The target is aspartyl-tRNA amidotransferase from Bacteria candidate phyla, possibly a single domain of it.

Target sequence: MQKQRHTNNITPSPMTLQEQLQADMITAMKAKDAERVRVLRNAMSALKNVQIEKGDAFTDDDALASVASQVKQLKDAMTDFQAGGRDDLVAQNMADVAILEAYLPEQLADDVLEKIVAETLTEVGATSPQDMGKAMGAVMKKVQGQADGTRVKDAVMKHLQ

Starting minibinder sequence: MSRRERRRQRRELRRQVRRMMAGGKRSMYKIFAELAKQNPGYPPRELARDFVRFVREIERERR

Structure prediction before any mutation:
């Protein structure tokens, strides 16, 4: 017995992302929220595959990266679905992203990202496309996961042109 | 809900979407999340479907 019964009703330490996803899936099942259950089950399945691959090296940062990767995949697929006139699939992915993004660090608004990029480029003296590598490195350090590399690249390119 | 009430609700939703998009380029996912908060009685899958259609129509009007 690794846990006492009354300690199971107390959460003295922070829950891992995996534990949080599991708890929220159970809550969604009790609420009969089938769409939320499907989204969380799929996210947990993908996360479990990463856990199996990494074994004892698996960390909560890996779980977070798995969720972020799934969000990116859903967003990328929406572009193809829009081009194909599949509004039903765009809408499904839109709703799925909204559910999963709640587990990710707050993402920077576009105007905030643009300001950070502009300030950072001034700080490091990046003024032209030849400075792209220096610019990307500095901005990625500043945003620390609150904007993905594609968003940062597009914003930096816009400022260096 | 009657067909007439549903049509009225969709027109009001379209106006909401247009207002939210008027502030410049914004993340569609964040706009949808806010829309869902403002329309808690709207069935979630139907809301997403109507949102996507309205965004597409509004963008087409601006070309």
């Amino acid at each position: 017995m690794q846990k006492q019964r009354h300690t199971n009703n107390i959460t003295p330490s922070p829950m891992t992302l995996q534990e949080q996803l599991q708890a929220d899936m159970i809550t969604a099942m009790k609420a009969k929220d089938a769409e939320r259950v499907r989204v969380l089950r799929n996210a947990m399945s993908a996360l479990k595959n990463v856990q199996i691959e990494k074994g004892d090296a698996f960390t909560d940062d890996d779980a977070l990266a798995s969720v972020a990767s799934q969000v990116k995949q859903l967003k990328d697929a929406m572009t193809d679905f829009q081009a194909g006139g599949r509004d039903d699939l765009v809408a499904q992915n839109m709703a799925d992203v909204a559910i999963l993004e709640a587990y990710l660090p707050e993402q920077l608004a576009d105007d905030v990202l643009e300001k950070i990029v502009a300030e950072t480029l001034t700080e490091v003296g990046a003024t032209s496309p030849q400075d792209m590598g220096k610019a990307m490195g500095a901005v990625m350090k500043k945003v620390q996961g609150q904007a993905d590399g594609t968003r940062v690249k597009d914003a930096v390119m816009k400022h260096l042109q | 809900m009657s067909r007439r009430e549903r049509r009225r609700q969709r027109r009001e939703l379209r106006r909401q979407v247009r207002r939210m998009m008027a502030g410049g380029k914004r993340s569609m996912y964040k706009i949808f999340a806010e829309l869902a908060k403002q329309n808690p009685g709207y069935p979630p899958r139907e809301l997403a479907r109507d949102f996507v259609r309205f965004v597409r129509e509004i963008e087409r009007e601006r070309r």

Every structure and effect described here is a structural model's prediction, plausible but untested by experiment.

What happens if we mutate the binder's R to D at position 56? The mutant scores below the parent, here the starting design. R56, on the binder's third helix, forms a salt bridge with the target's D87. Aspartate sets one negative charge against another, which may be why the model cannot place the mutant reliably.

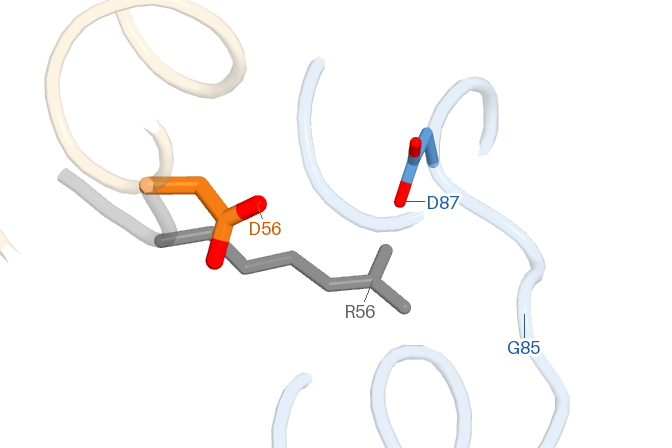
R to D at position 56 beside the target's G85 and D87, with the old side chain gray, the new one orange and target residues blue. Here and below, any dashes link polar atoms that lie close in one sampled model; only those that persist from model to model count as bonds in the text.

What about K to Y at position 30, R to H at 45, F to V at 51 and V to F at 52? This mutant scores about level with the parent, which stays. H45 trades the salt bridge with the target's E35 for a hydrogen bond to D96, and packs against E35, Q92 and A95. V51 loses the target's M94 while the larger F52 reaches it, and Y30 makes no lasting contact. Gains and losses may cancel.

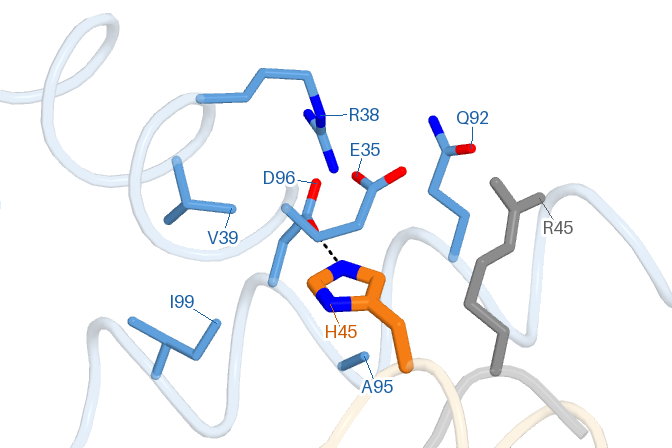
R to H at position 45, with target residues including E35, Q92, A95 and D96.

How does K to P at position 30 fare? By the model it is more likely to bind, and it becomes the parent. K30, on the second helix, only grazes the target's L108 and A109, and proline has no steady contact. Next door, the binder's Y29 gains a hydrogen bond to the target's E101 and loses its packing on M94. Proline restricts the backbone, so the benefit may be indirect.

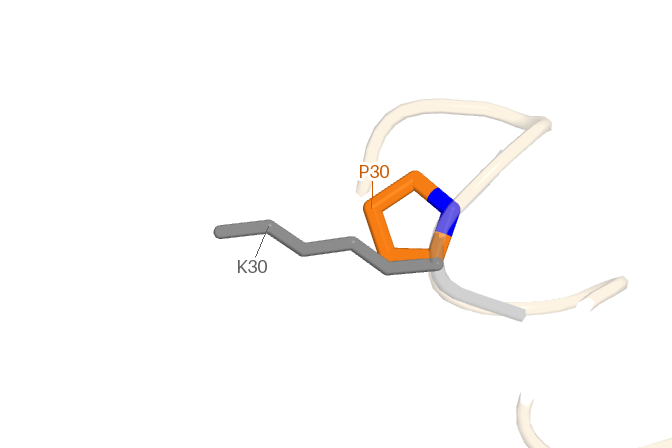
K to P at position 30, with the old binder laid onto the new pose.

Suppose we combine F to M at position 32, R to S at 45, A to S at 48 and F to W at 51? The mutant scores far below the parent and has no dependable placement. In the parent, F32, A48 and F51 all rest on the target's M94, and R45 pairs with E35. Reshaping so much of a nonpolar contact could spoil its fit, but we cannot blame any one mutation.

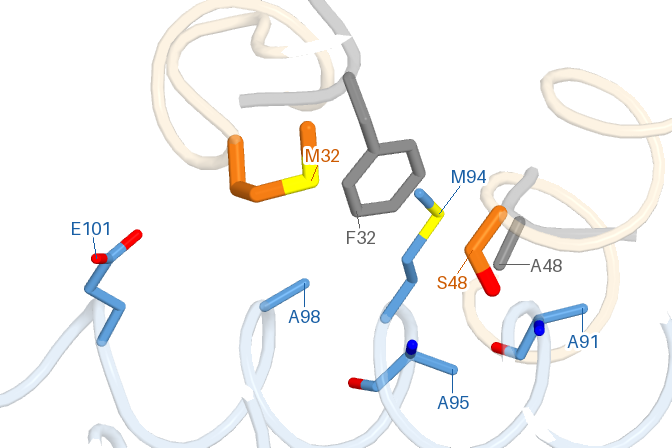
A to S at position 48 and F to M at 32, laid onto the parent's pose near the target's A91, M94, A95 and A98.

And P to I at position 44? This scores far above the parent and replaces it. Proline, on the third helix, lies against the target's A95 and I99. Isoleucine keeps both and adds A98, while the binder's Y29 and V52 now pack on M94. A branched hydrocarbon side chain probably fills this nonpolar patch more fully.

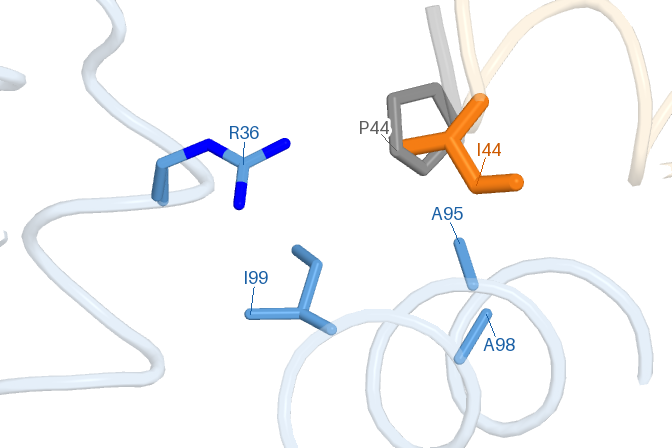
P to I at position 44, with the target's R36, A95, A98 and I99.

What does F to N at position 32 do? The model finds the mutant far less likely to bind. F32 reaches from the second helix to the target's M94, and with asparagine no convincing complex emerges. A small polar amide is presumably a poor substitute for an aromatic ring against methionine.

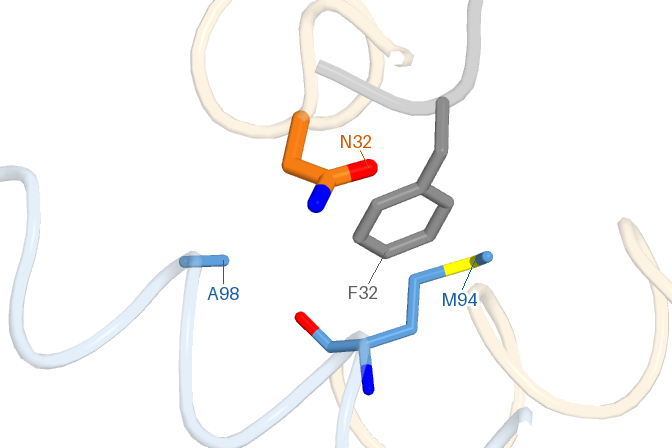
F to N at position 32, laid onto the parent's pose beside the target's M94 and A98.

Does G to Q at position 23 make a difference? The mutant scores much the same, and we keep the parent. This position is on the first helix, and neither residue holds a contact with the target.

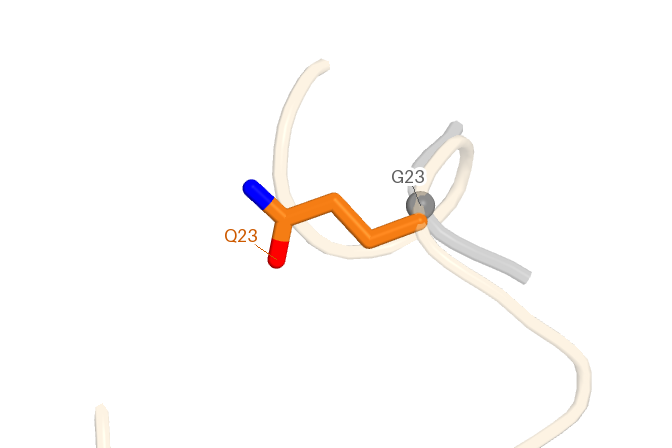
Close-up of G to Q at position 23.

Now, what of Y to K at position 29, F to V at 32, R to M at 49 and R to Y at 56? The result scores far below the parent, with its position on the target uncertain. The parent's Y29 spans the target's K75, M78, M94, V97 and E101, F32 covers M94, and R56 pairs with D87, whereas R49 just brushes A91. Losing those rings and the charge pair could be costly, though their shares are unknown.

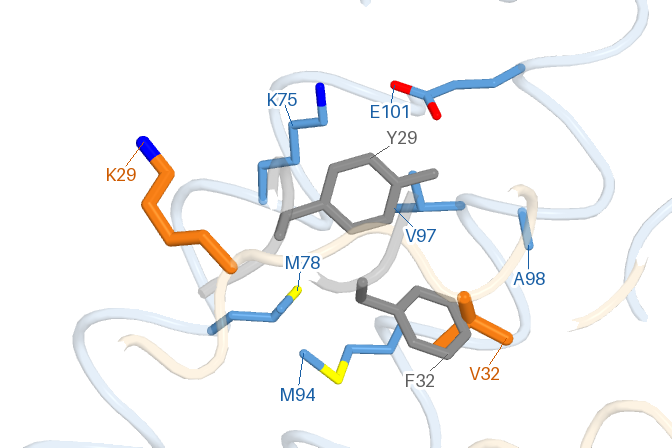
Y to K at position 29 and F to V at 32, with target residues including K75, M78, M94, V97 and E101.

Where does A to Y at position 48 leave us? With a mutant far less likely to bind, by the model. A48, on the third helix, sits against the target's A91, M94 and A95. The tyrosine mutant finds no reliable pose, which suggests that the helices approach too closely here to admit a ring.

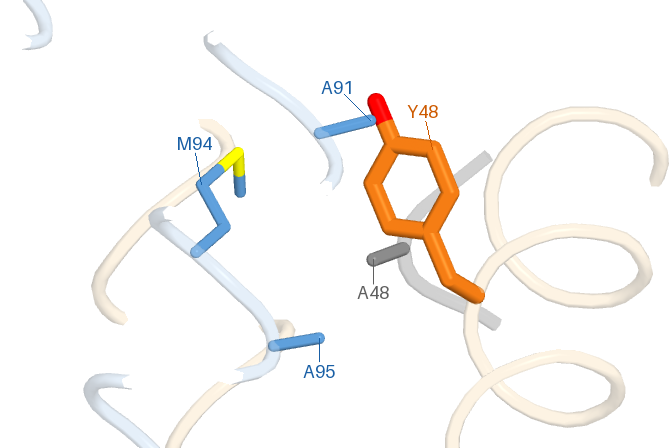
A to Y at position 48, with the target's A91, M94 and A95.

What if we make F to Y at position 32, R to L at 45, R to H at 49 and R to F at 56? The mutant scores far below the parent, and the model cannot settle on a complex. The arginines that pair with the target's E35 and D87 are gone, and the ring beside M94 acquires a hydroxyl. Weaker attraction to the acidic residues is a plausible cause, but no mutation is isolated.

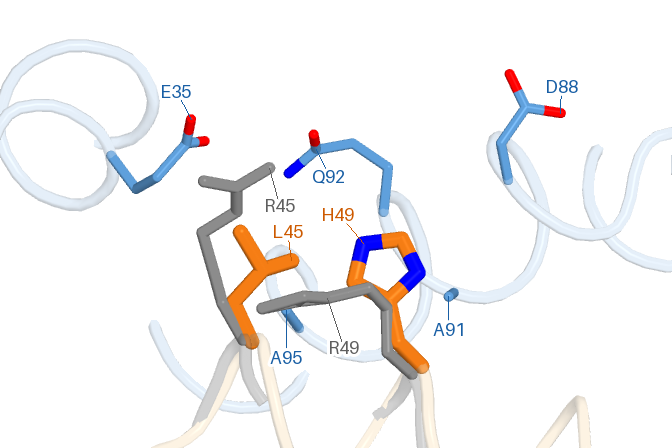
R to L at position 45 and R to H at 49, with the target's E35, D88, A91, Q92 and A95.

How about Y to M at position 29? The two score about alike, so tyrosine stays. Methionine gives up the target's K75 and M78 and the hydrogen bond to E101, but holds M94 and V97 and adds A98. The binder's K37 also loses its salt bridge with the target's E106. Nonpolar packing at position 29 seems able to make up for these losses.

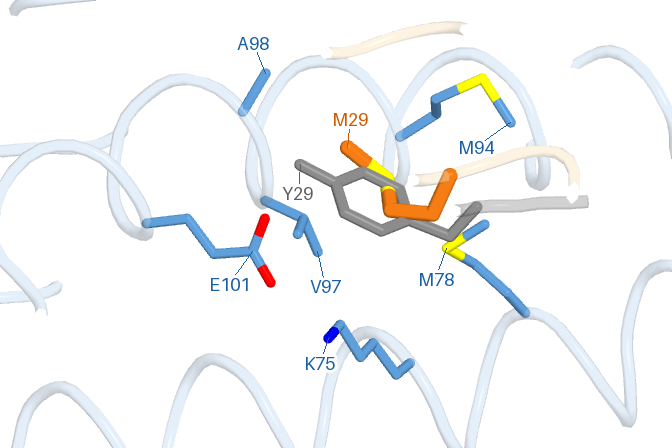
Y to M at position 29, with target residues including M94, V97, A98 and E101.

And Y to H at position 29? This mutant scores below the parent. Histidine retains the target's K75 and V97 and the hydrogen bond to E101, but loses M78 and M94, and the binder's V52 also slips off M94. Set beside methionine, this suggests that nonpolar coverage counts for more here than the hydrogen bond.

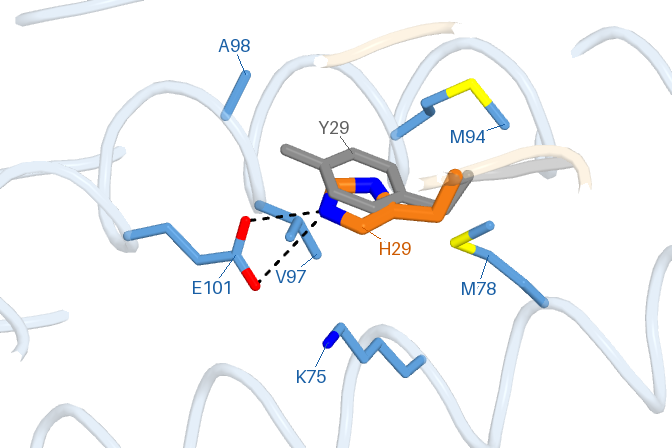
Y to H at position 29, with target residues including K75, M78, M94, V97 and E101.

What does R to Y at position 56 do on its own? It makes the binder far less likely to bind, according to the model. Tyrosine still lies against the target's D87 but cannot form the salt bridge, and the binder's Y29 loses M78. Since aspartate also scores below arginine here, the positive charge appears to be what matters.

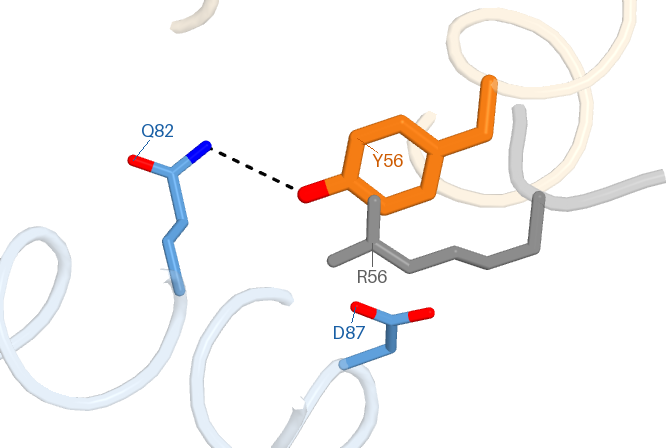
R to Y at position 56, with the target's Q82 and D87.

What follows from K to A at position 37? The mutant scores far below the parent. K37, on the second helix, forms a salt bridge with E106 in a target loop. Alanine has no stable contact, and the binder adopts a different pose. Yet the methionine mutant at position 29 loses the same bridge at no evident cost, so that contact alone does not explain the drop.

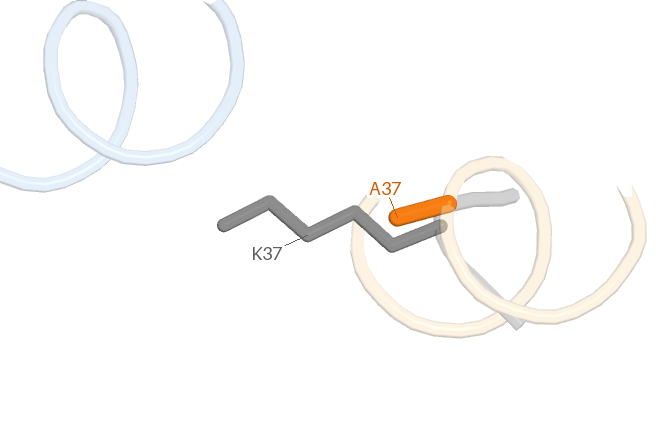
K to A at position 37, with the old binder laid onto the new pose.

What do we get from L to I at position 13, P to N at 43, R to S at 45 and R to L at 62? The mutant scores above the parent, and all four mutations carry forward. Positions 13 and 62 have no steady target contact before or after, and N43, in a loop, only skims the target's D33. S45 gives up the salt bridge with the target's E35, leaving faint contact with E35 and A95. The contacts do not explain the gain, but that bridge appears dispensable.

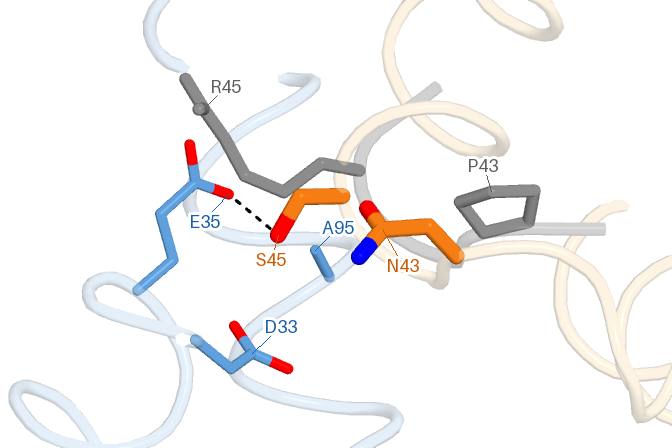
R to S at position 45 and P to N at 43, with the target's D33, E35 and A95.

What about Y to R at position 29, F to D at 32, F to A at 51 and V to T at 52? By the model this mutant is far less likely to bind, and it has no trustworthy pose. All four parent residues pack on the target's M94. Making them charged, smaller or more polar probably dismantles that nonpolar cluster, although we cannot separate the effects.

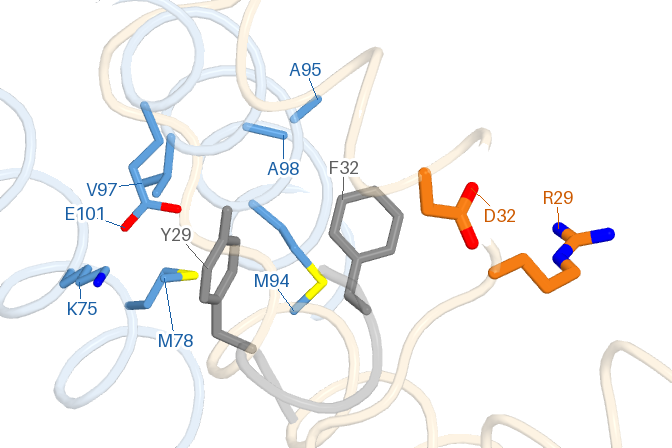
Y to R at position 29 and F to D at 32, laid onto the parent's pose near target residues including M78, M94, V97 and E101.

The best design is therefore the parent carrying I13, P30, N43, I44, S45 and L62. It scores far above the starting design, and the model is confident of its interface.

Final sequence: MSRRERRRQRREIRRQVRRMMAGGKRSMYPIFAELAKQNPGYNISELARDFVRFVREIERELR

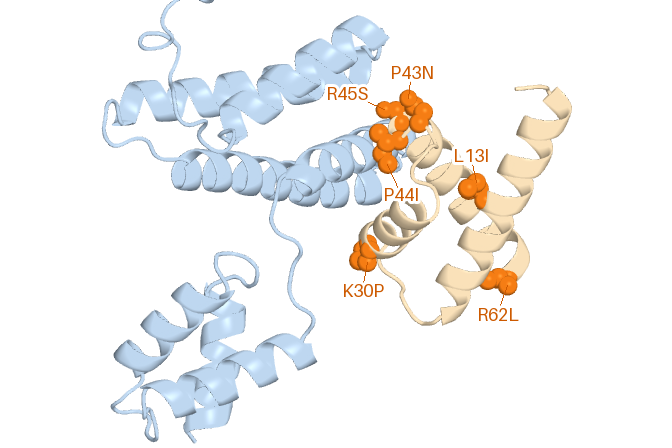
The final complex, with the target pale blue, the binder pale orange and side chains that differ from the start as orange spheres.

So what does this target want from a binder? The predictions favor nonpolar coverage of its helix from A91 to I99, centered on M94, which the binder surrounds with M28, Y29, F32, F51 and V52. They favor tyrosine or methionine at binder position 29, phenylalanine at 32, isoleucine at 44 against the target's A95, A98 and I99, and a small residue such as alanine at 48. Arginine is preferred at 56, opposite the target's D87. Proline at 30 and lysine at 37 are also favored, for less clear reasons, while position 45 need not be charged. The model argues against small polar replacements at 29 or 32, a bulky ring at 48, and giving up the positive charge at 56.